An isoleucine, next to a proline and surrounded by charged side chains, marks this binding site on a phage tail assembly protein from Sphingomonadales. The binder is a minibinder of 92 residues. Every structure here is a model, and every verdict on binding is predicted from the modelled interface, not measured.

Target sequence: MEGRRKEGERPSFLNKDLSYDLLVPKTYRVGETEHRVDRVQLRRLTGMDMRILEEARPYTDRLFRIVSDMADLPIVVIEKLDAVDIDRIDDCLGYFREPGSVTGATS

Starting binder: SNNMSFKEQIEKLLDELMEKAKESESEEELDERIREDHPDLEYYELYDALYRLGVPVPGDAYYDDDDDEEAYEKAVEQAFEALKDAIFELAQ

This is the structural model for those sequences.
């Protein structure tokens, strides 16, 4: 997969406030209005997230649950994200599990 | 102020539905109680509620970027019925 970074290296697309800007924005319907999503707020993983990752469920279901909860977005939005955006978000979550992400507080 | 997150809103919805189901003698009564307080549940809310219960979400033919109102309404109805059935079963 293109875009693989060295372990401990911050992904270039991860903003300083731990948000991620979507390459392909999405919308979801609320009544007759569409709500637009341009950005997904991420956070560092906790032990609870690790428990979710270990459940006997398809990987994408576990990933989507965690992202939905941390971003405060409906699961239908997460499921419709472009594959490249999903891969980038997954890379960010992987970065959070690397020791360098604790000691590196820079862009 | 401390606004309720979407996760918290859905968890609250599920708690309210469970209380209504405990008070209902039939699925028809539950249907009426839900529609009285929650007449405007949207697909994204119903989908998320079902997901949190671990219940398969019926039909995945609906897409946000599809302007097919009939498909949307069908998806909402299917999701609502599935949620009602699951809640009624859990409350028994």
């Amino acid at each position: 997969m293109e875009g693989r970074r060295k372990e401990g290296e911050r992904p270039s697309f991860l903003n300083k406030d731990l948000s991620y800007d979507l390459l392909v924005p999405k919308t979801y319907r609320v009544g007759e209005t569409e709500h637009r999503v341009d950005r997904v707020q991420l956070r560092r993983l906790t032990g609870m997230d690790m428990r979710i990752l270990e459940e006997a469920r398809p990987y994408t279901d576990r990933l989507f649950r965690i992202v939905s909860d941390m971003a405060d977005l409906p699961i239908v939005v997460i499921e419709k994200l472009d594959a490249v955006d999903i891969d980038r978000i997954d890379d960010c979550l992987g970065y959070f599990r690397e020791p360098g992400s604790v000691t590196g507080a820079t862009s | 102020s401390n606004n309720m997150s979407f996760k918290e809103q859905i968890e609250k919805l599920l708690d309210e539905l469970m209380e209504k189901a405990k008070e209902s003698e039939s699925e028809e009564e539950l249907d009426e109680r839900i529609r009285e307080d929650h007449p405007d549940l949207e697909y994204y809310e119903l989908y998320d509620a079902l997901y949190r219960l671990g219940v398969p979400v019926p039909g995945d033919a609906y897409y946000d970027d599809d302007d097919d109102e009939e498909a949307y309404e069908k998806a909402v109805e299917q999701a609502f019925e599935a949620l009602k059935d699951a809640i009624f079963e859990l409350a028994q």

Each candidate is compared with the parent sequence, the best design so far. Swaps always refer to the binder.

## Position 52

Q: Binder R52, on helix 3, forms a salt bridge with target D69 but lies near the positive target R65. What's the verdict on R52Y?

A: Favourable: predicted binding improves, and this becomes the parent sequence. Y52 packs against target I75, while binder F6 and D48 gain packing around the target's D72 to P74 loop. Relieving repulsion and covering a hydrophobic side chain probably outweigh the lost salt bridge.

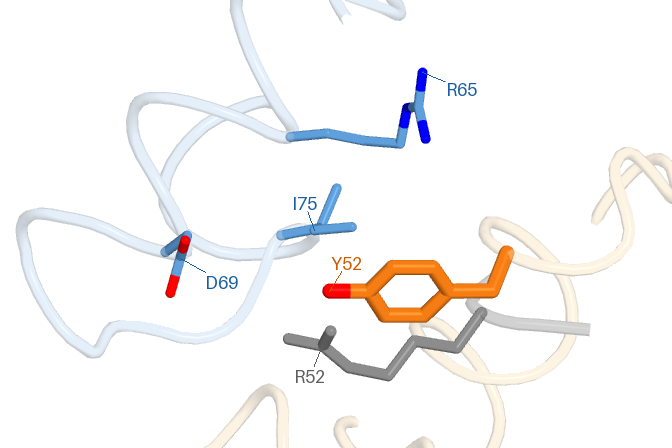
R52Y near target R65, D69 and I75, with the old side chain gray, the new one orange and target residues blue. Each close-up shows one of several predicted models, with close polar atoms joined by dashes; the discussion ignores those that don't recur across predictions.

## Positions 7, 44 and 75

Q: Binder K7, on helix 1, pairs with target D69. Y44, on helix 3, rests on target V30 and P74, and A75, on helix 4, has no steady contact. Would ordering K7E, Y44W and A75L together give me a better binder?

A: No, a worse one is predicted. W44 keeps the same partners and L75 stays off the target, but E7 puts negative charge beside target D69. That repulsion is a plausible cause, though no swap is isolated.

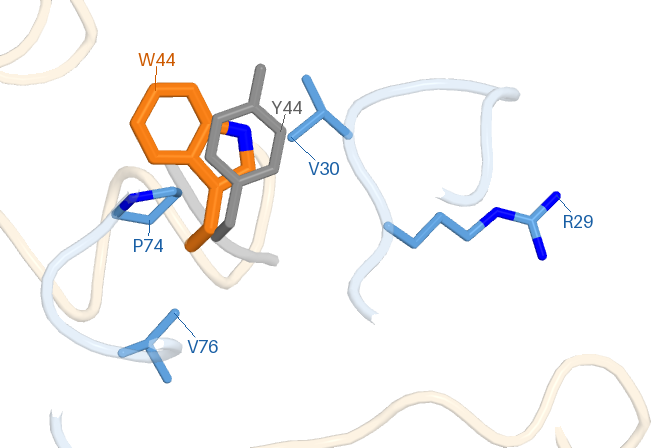
Y44W beside target R29, V30, P74 and V76.

## Position 48

Q: Binder D48, on helix 3, packs against target P74 and I75 and hydrogen-bonds to the backbone of I75 and V76. Should D48T bind worse than the parent sequence?

A: Yes, far worse by prediction, with no reliable placement on the target. Aspartate suits the free backbone NH groups at the start of a helix, and neutral, branched threonine probably cannot cap them as well.

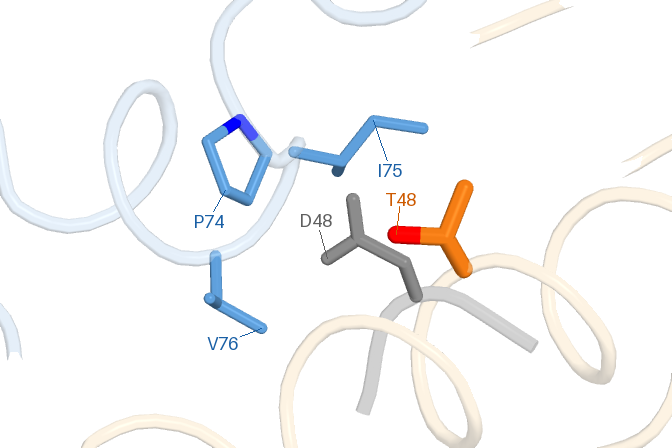
D48T beside target P74, I75 and V76.

## Positions 7, 42 and 44

Q: Binder K7 pairs with target D69, loop residue E42 touches target V30 and hydrogen-bonds to the G31 backbone, and Y44 covers target V30 and P74. What's the predicted effect of K7Y, E42Q and Y44W?

A: Negative. Q42 keeps the backbone bond and W44 its packing, but Y7 only grazes target D69 and D72. Both candidates that replace K7 also carry Y44W, so the lost salt bridge and the larger ring remain suspects.

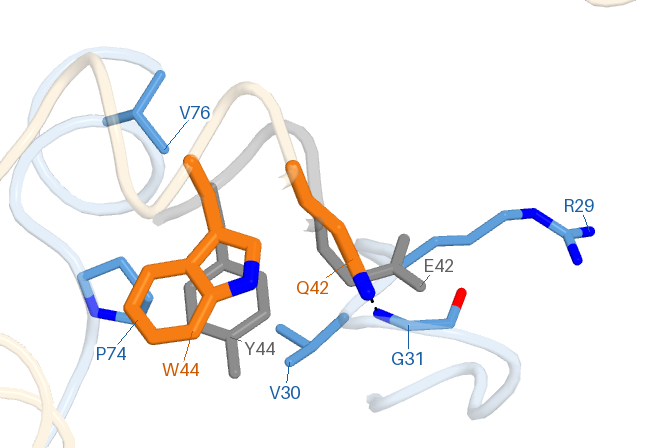
Y44W and E42Q near target R29, V30, G31, P74 and V76.

## Positions 5, 62 and 65

Q: In the binder's loops, S5 brushes target D72, Y62 has no steady partner, and D65 hydrogen-bonds to target T27. What's the verdict on S5T, Y62R and D65E?

A: Favourable in the model, and all three join the parent sequence. T5 packs against target D72, R62 forms a salt bridge with target E79, and E65 only skims T27. Either new contact could help, but the credit cannot be divided.

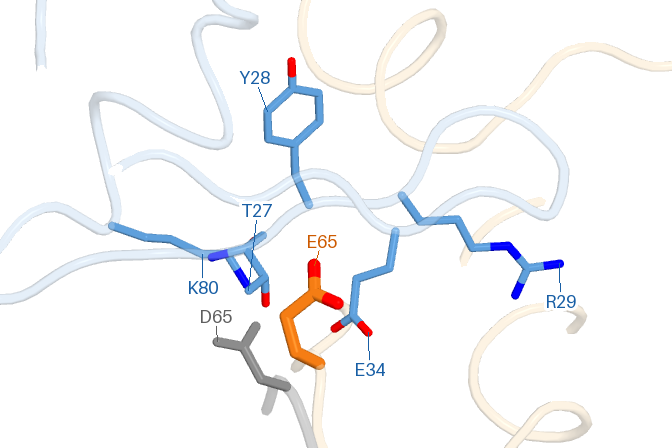
D65E near target T27, Y28, R29, E34 and K80.

## Position 42

Q: Binder E42 lies against target V30 and reaches the backbone of G31. Would ordering E42D give me a better binder?

A: No, it is predicted to be far worse, and the model cannot settle on a complex. The charge is unchanged, so reach is the likely issue: glutamine, as long as glutamate, keeps the backbone bond.

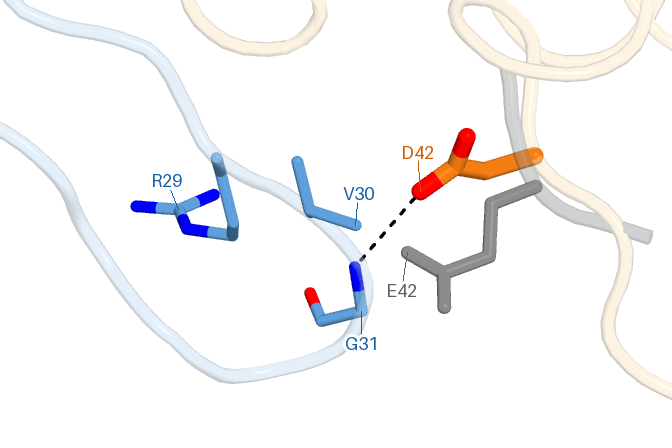
E42D beside target R29, V30 and G31.

## Position 52

Q: Binder Y52 packs against target I75, and its backbone hydrogen-bonds to target R57. Should Y52D bind worse than the parent sequence?

A: Yes, far worse is expected. D52 finds no steady partner, the binder shifts, and D48 loses its bond to the target V76 backbone. A short, charged side chain is probably poor cover for isoleucine.

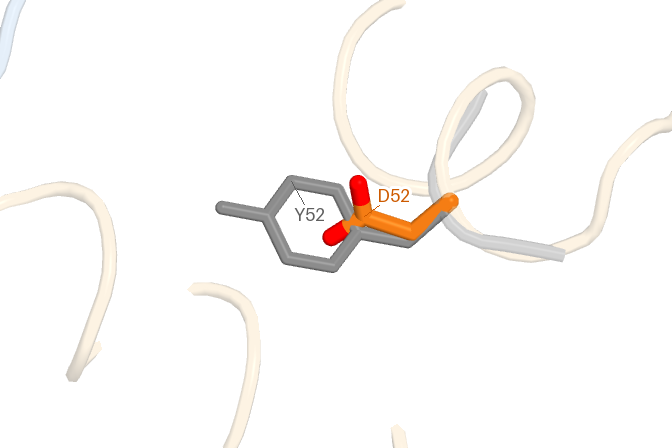
Y52D with the old binder laid onto the new pose, and no target residue close enough to draw.

## Position 51

Q: Binder Y51, on helix 3, packs among target D61, F64, R65 and I75, hydrogen-bonding to D61 and, through its backbone, to R57. What's the predicted effect of Y51F?

A: Positive, and F51 enters the parent sequence. It gives up the D61 bond and F64 contact but keeps the rest. The ring seems to do the useful work, and the hydroxyl may not repay the cost of shedding water.

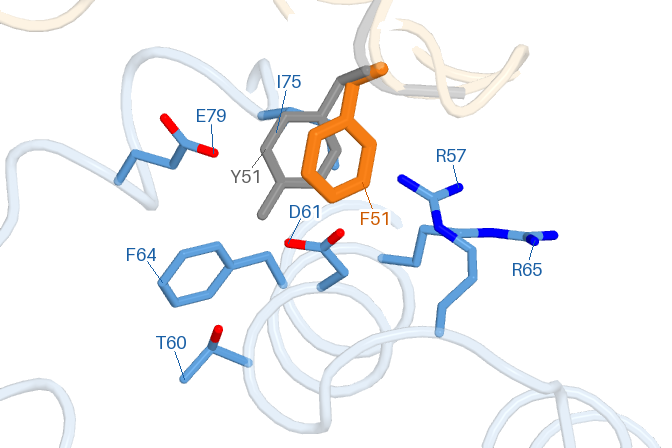
Y51F among target R57, T60, D61, F64, R65, I75 and E79.

## Position 51

Q: Binder F51 sits against target D61, R65 and I75. What's the verdict on F51D?

A: Very unfavourable, with much weaker predicted binding. D51 forms salt bridges with target R57 and R65 and still touches I75, while binder F6 loses packing on target Y28, V30 and D72. Charge pairing apparently cannot replace a ring here.

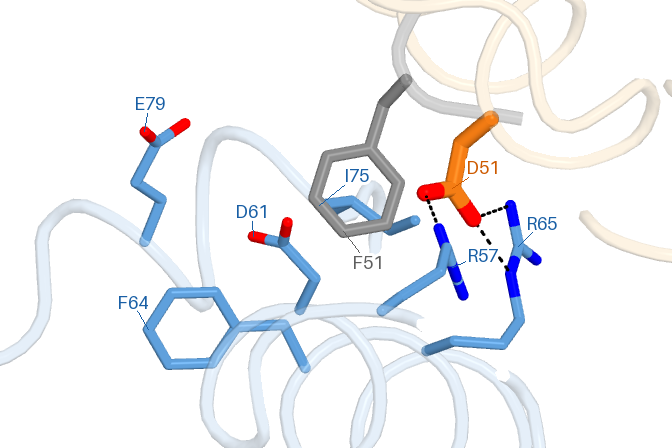
F51D among target R57, D61, F64, R65, I75 and E79.

## Position 90

Q: Binder L90, on helix 4, has no steady target contact. Would ordering L90A give me a better binder?

A: No, an equivalent one is predicted, so the parent sequence stays. A90 is also off the interface. Binder E69 and Y72 regain contact with target R29, without evident benefit.

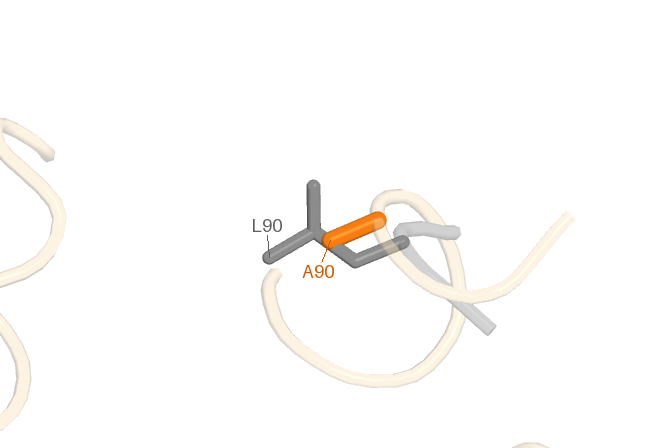
L90A, with no target residue close enough to draw.

## Position 20

Q: Binder K20, on helix 1, also lacks a steady target partner. Should K20L bind worse than the parent sequence?

A: No, about the same in the model, and the swap is not kept. L20 makes no lasting contact either, which probably explains the tie.

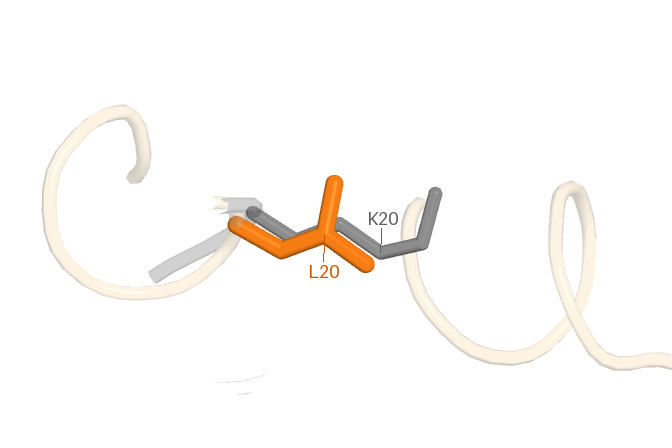
K20L, with no target residue close enough to draw.

## Positions 51, 52 and 76

Q: Binder F51 and Y52 both cover target I75, while binder V76, on helix 4, has no steady contact. What's the predicted effect of F51Y, Y52R and V76K?

A: Negative. Y51 hydrogen-bonds to target D61, R52 again pairs with D69 while crowding R65, and K76 finds no partner. Reversing two individually helpful swaps probably accounts for the decline.

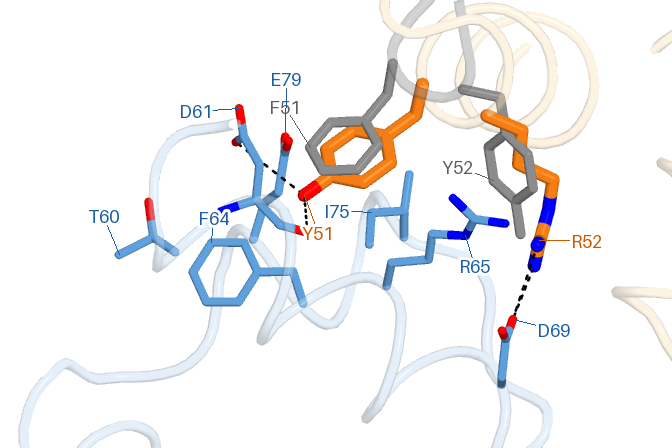
F51Y and Y52R near target T60, D61, F64, R65, D69, I75 and E79.

## Position 65

Q: In the current parent sequence, loop residue E65 hydrogen-bonds to target T27. What's the verdict on E65Y?

A: Unfavourable, with weaker predicted binding. Y65 loses that bond and only brushes target R29. An acidic group seems better suited to this spot, near the target's threonine and basic side chains.

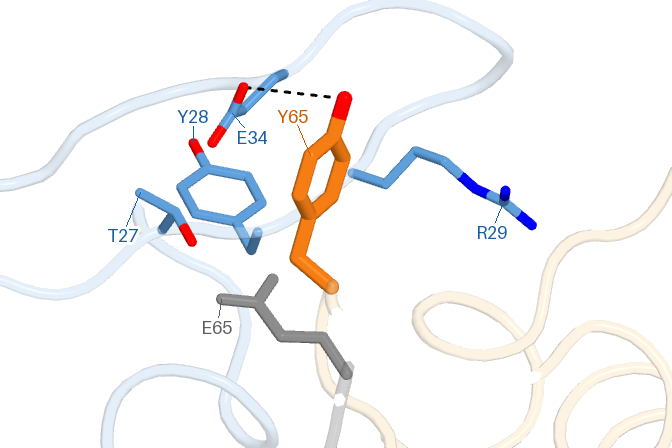
E65Y near target T27, Y28, R29 and E34.

## Positions 6, 51 and 60

Q: Binder F6, on helix 1, spans target Y28, V30, D72, L73 and P74. F51 lies against target D61, R65 and I75, and loop residue D60 has no steady contact. Would ordering F6L, F51Y and D60S give me a better binder?

A: No, the prediction is a worse one. L6 keeps its backbone bond to target D72 but packs only on L73 and P74. Y51 adds target F64, and S60 remains unpaired. Leucine's smaller footprint and the restored hydroxyl may both contribute.

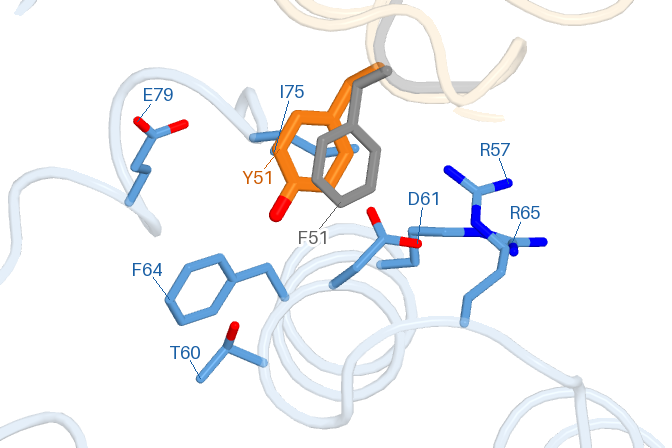
F51Y beside target R57, T60, D61, F64, R65, I75 and E79.

## Position 47

Q: Binder Y47, on helix 3, packs against target V76 and E79 and hydrogen-bonds to E79. Should Y47E bind worse than the parent sequence?

A: Yes, far worse by prediction, with no trustworthy binding arrangement. Glutamate probably both uncovers target V76 and repels E79.

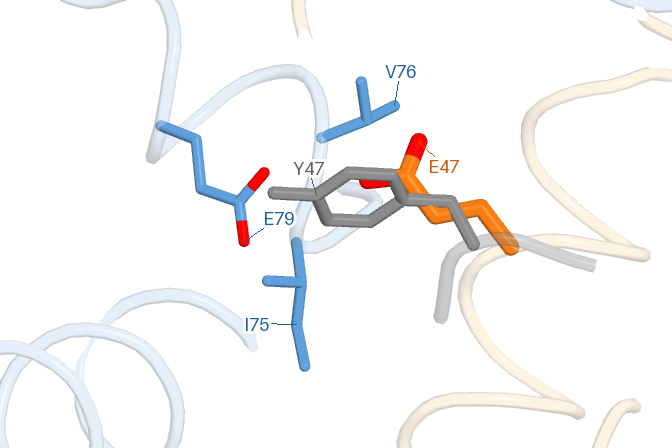
Y47E beside target I75, V76 and E79.

## Positions 6, 51 and 63

Q: Binder F6 spans the patch around target P74, F51 rests on target D61, R65 and I75, and the backbone of loop residue Y63 hydrogen-bonds to target K80. What's the predicted effect of F6L, F51Y and Y63V?

A: Strongly negative. L6 again covers less, Y51 hydrogen-bonds to target D61 and E79, and V63 hardly reaches K80, which bonds to the backbone of binder A61 instead. The drop exceeds that of the D60S combination, hinting that branched valine unsettles this loop.

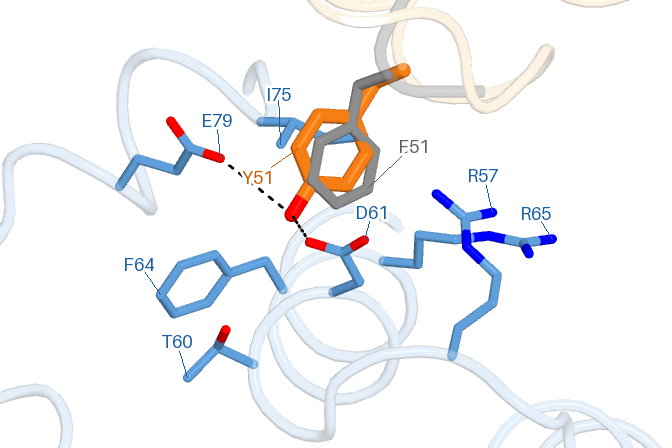
F51Y near target R57, T60, D61, F64, R65, I75 and E79.

## Position 65

Q: Binder E65 hydrogen-bonds to target T27. What's the verdict on E65D?

A: Neutral. Predicted binding is essentially unchanged, and E65 stays. D65 keeps the bond and adds a salt bridge with target K80. Either acid serves, suggesting that the earlier three-swap gain comes from S5T, Y62R or both.

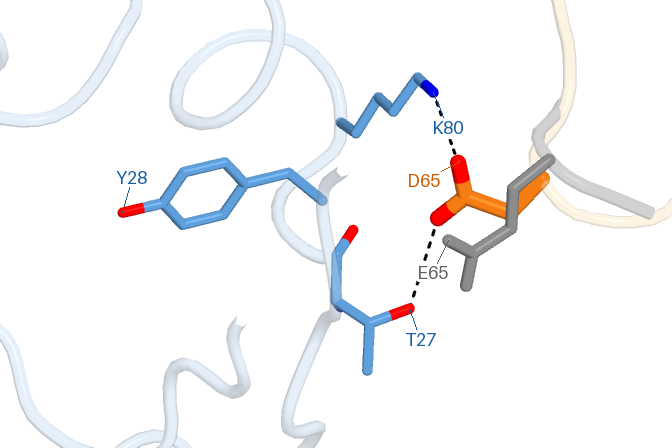
E65D beside target T27, Y28 and K80.

## Positions 5, 43 and 48

Q: Binder T5 packs against target D72, Y43 on helix 3 grazes target V76, and D48 caps the backbone of target I75 and V76. Would ordering T5K, Y43V and D48W give me a better binder?

A: No, a far worse one is predicted, with no dependable docking. Losing D48 could be enough, as D48T suggests, although the other swaps may add to the damage.

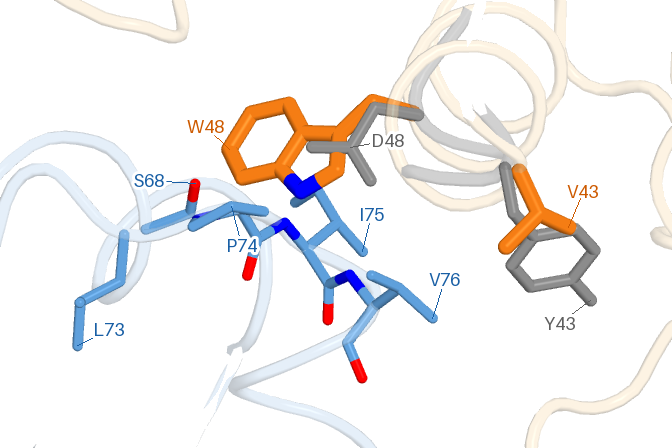
D48W and Y43V, laid onto the earlier design's pose, near target S68, L73, P74, I75 and V76.

## Position 51

Q: Binder F51 packs against target D61, R65 and I75. Should F51H bind worse than the parent sequence?

A: No, about the same is expected, and F51 stays. H51 loses packing on target R65 but keeps D61 and I75 and hydrogen-bonds to the D61 backbone. A compact ring appears sufficient, even a polar one.

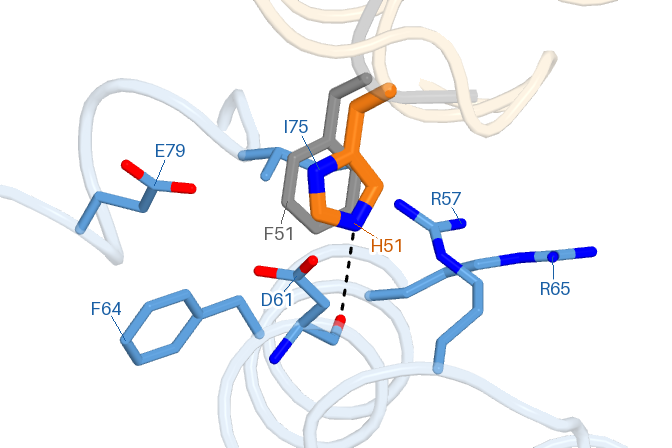
F51H among target R57, D61, F64, R65, I75 and E79.

## What this target wants

The best design carries S5T, Y51F, R52Y, Y62R and D65E, and is predicted to bind far better than the start, with a confidently modelled interface.

Final binder: SNNMTFKEQIEKLLDELMEKAKESESEEELDERIREDHPDLEYYELYDALFYLGVPVPGDARYDEDDDEEAYEKAVEQAFEALKDAIFELAQ

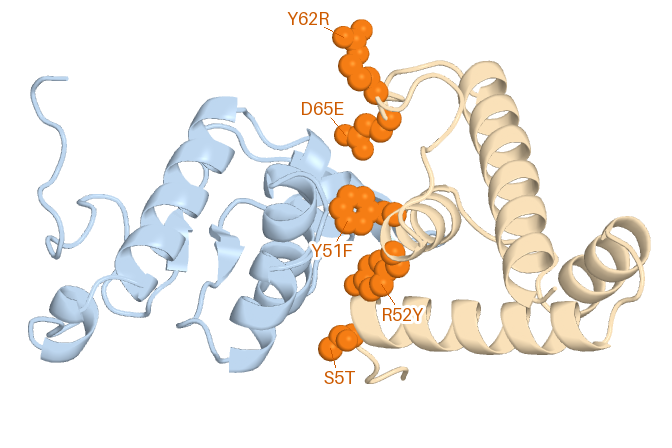
The whole final complex, with the target pale blue, the binder pale orange and side chains that differ from the start as orange spheres.

The predictions favor a binder whose helix 3 surrounds target I75: aspartate at 48 to cap the backbone, phenylalanine or histidine at 51, and tyrosine at 52. They also favor tyrosine at 47 against target V76 and E79, glutamate's reach at 42 toward target G31, and either acid at 65 near target T27.

Support for binder T5, F6, K7, Y44, R62 and Y63 is less direct, because it comes from combined swaps, and R62's salt bridge is not steady in the final model. The swaps at binder positions 20 and 90 make little difference.

The predictions argue against replacing D48, shortening E42, or trading the rings at 47, 51 and 52 for acids, even where new salt bridges form.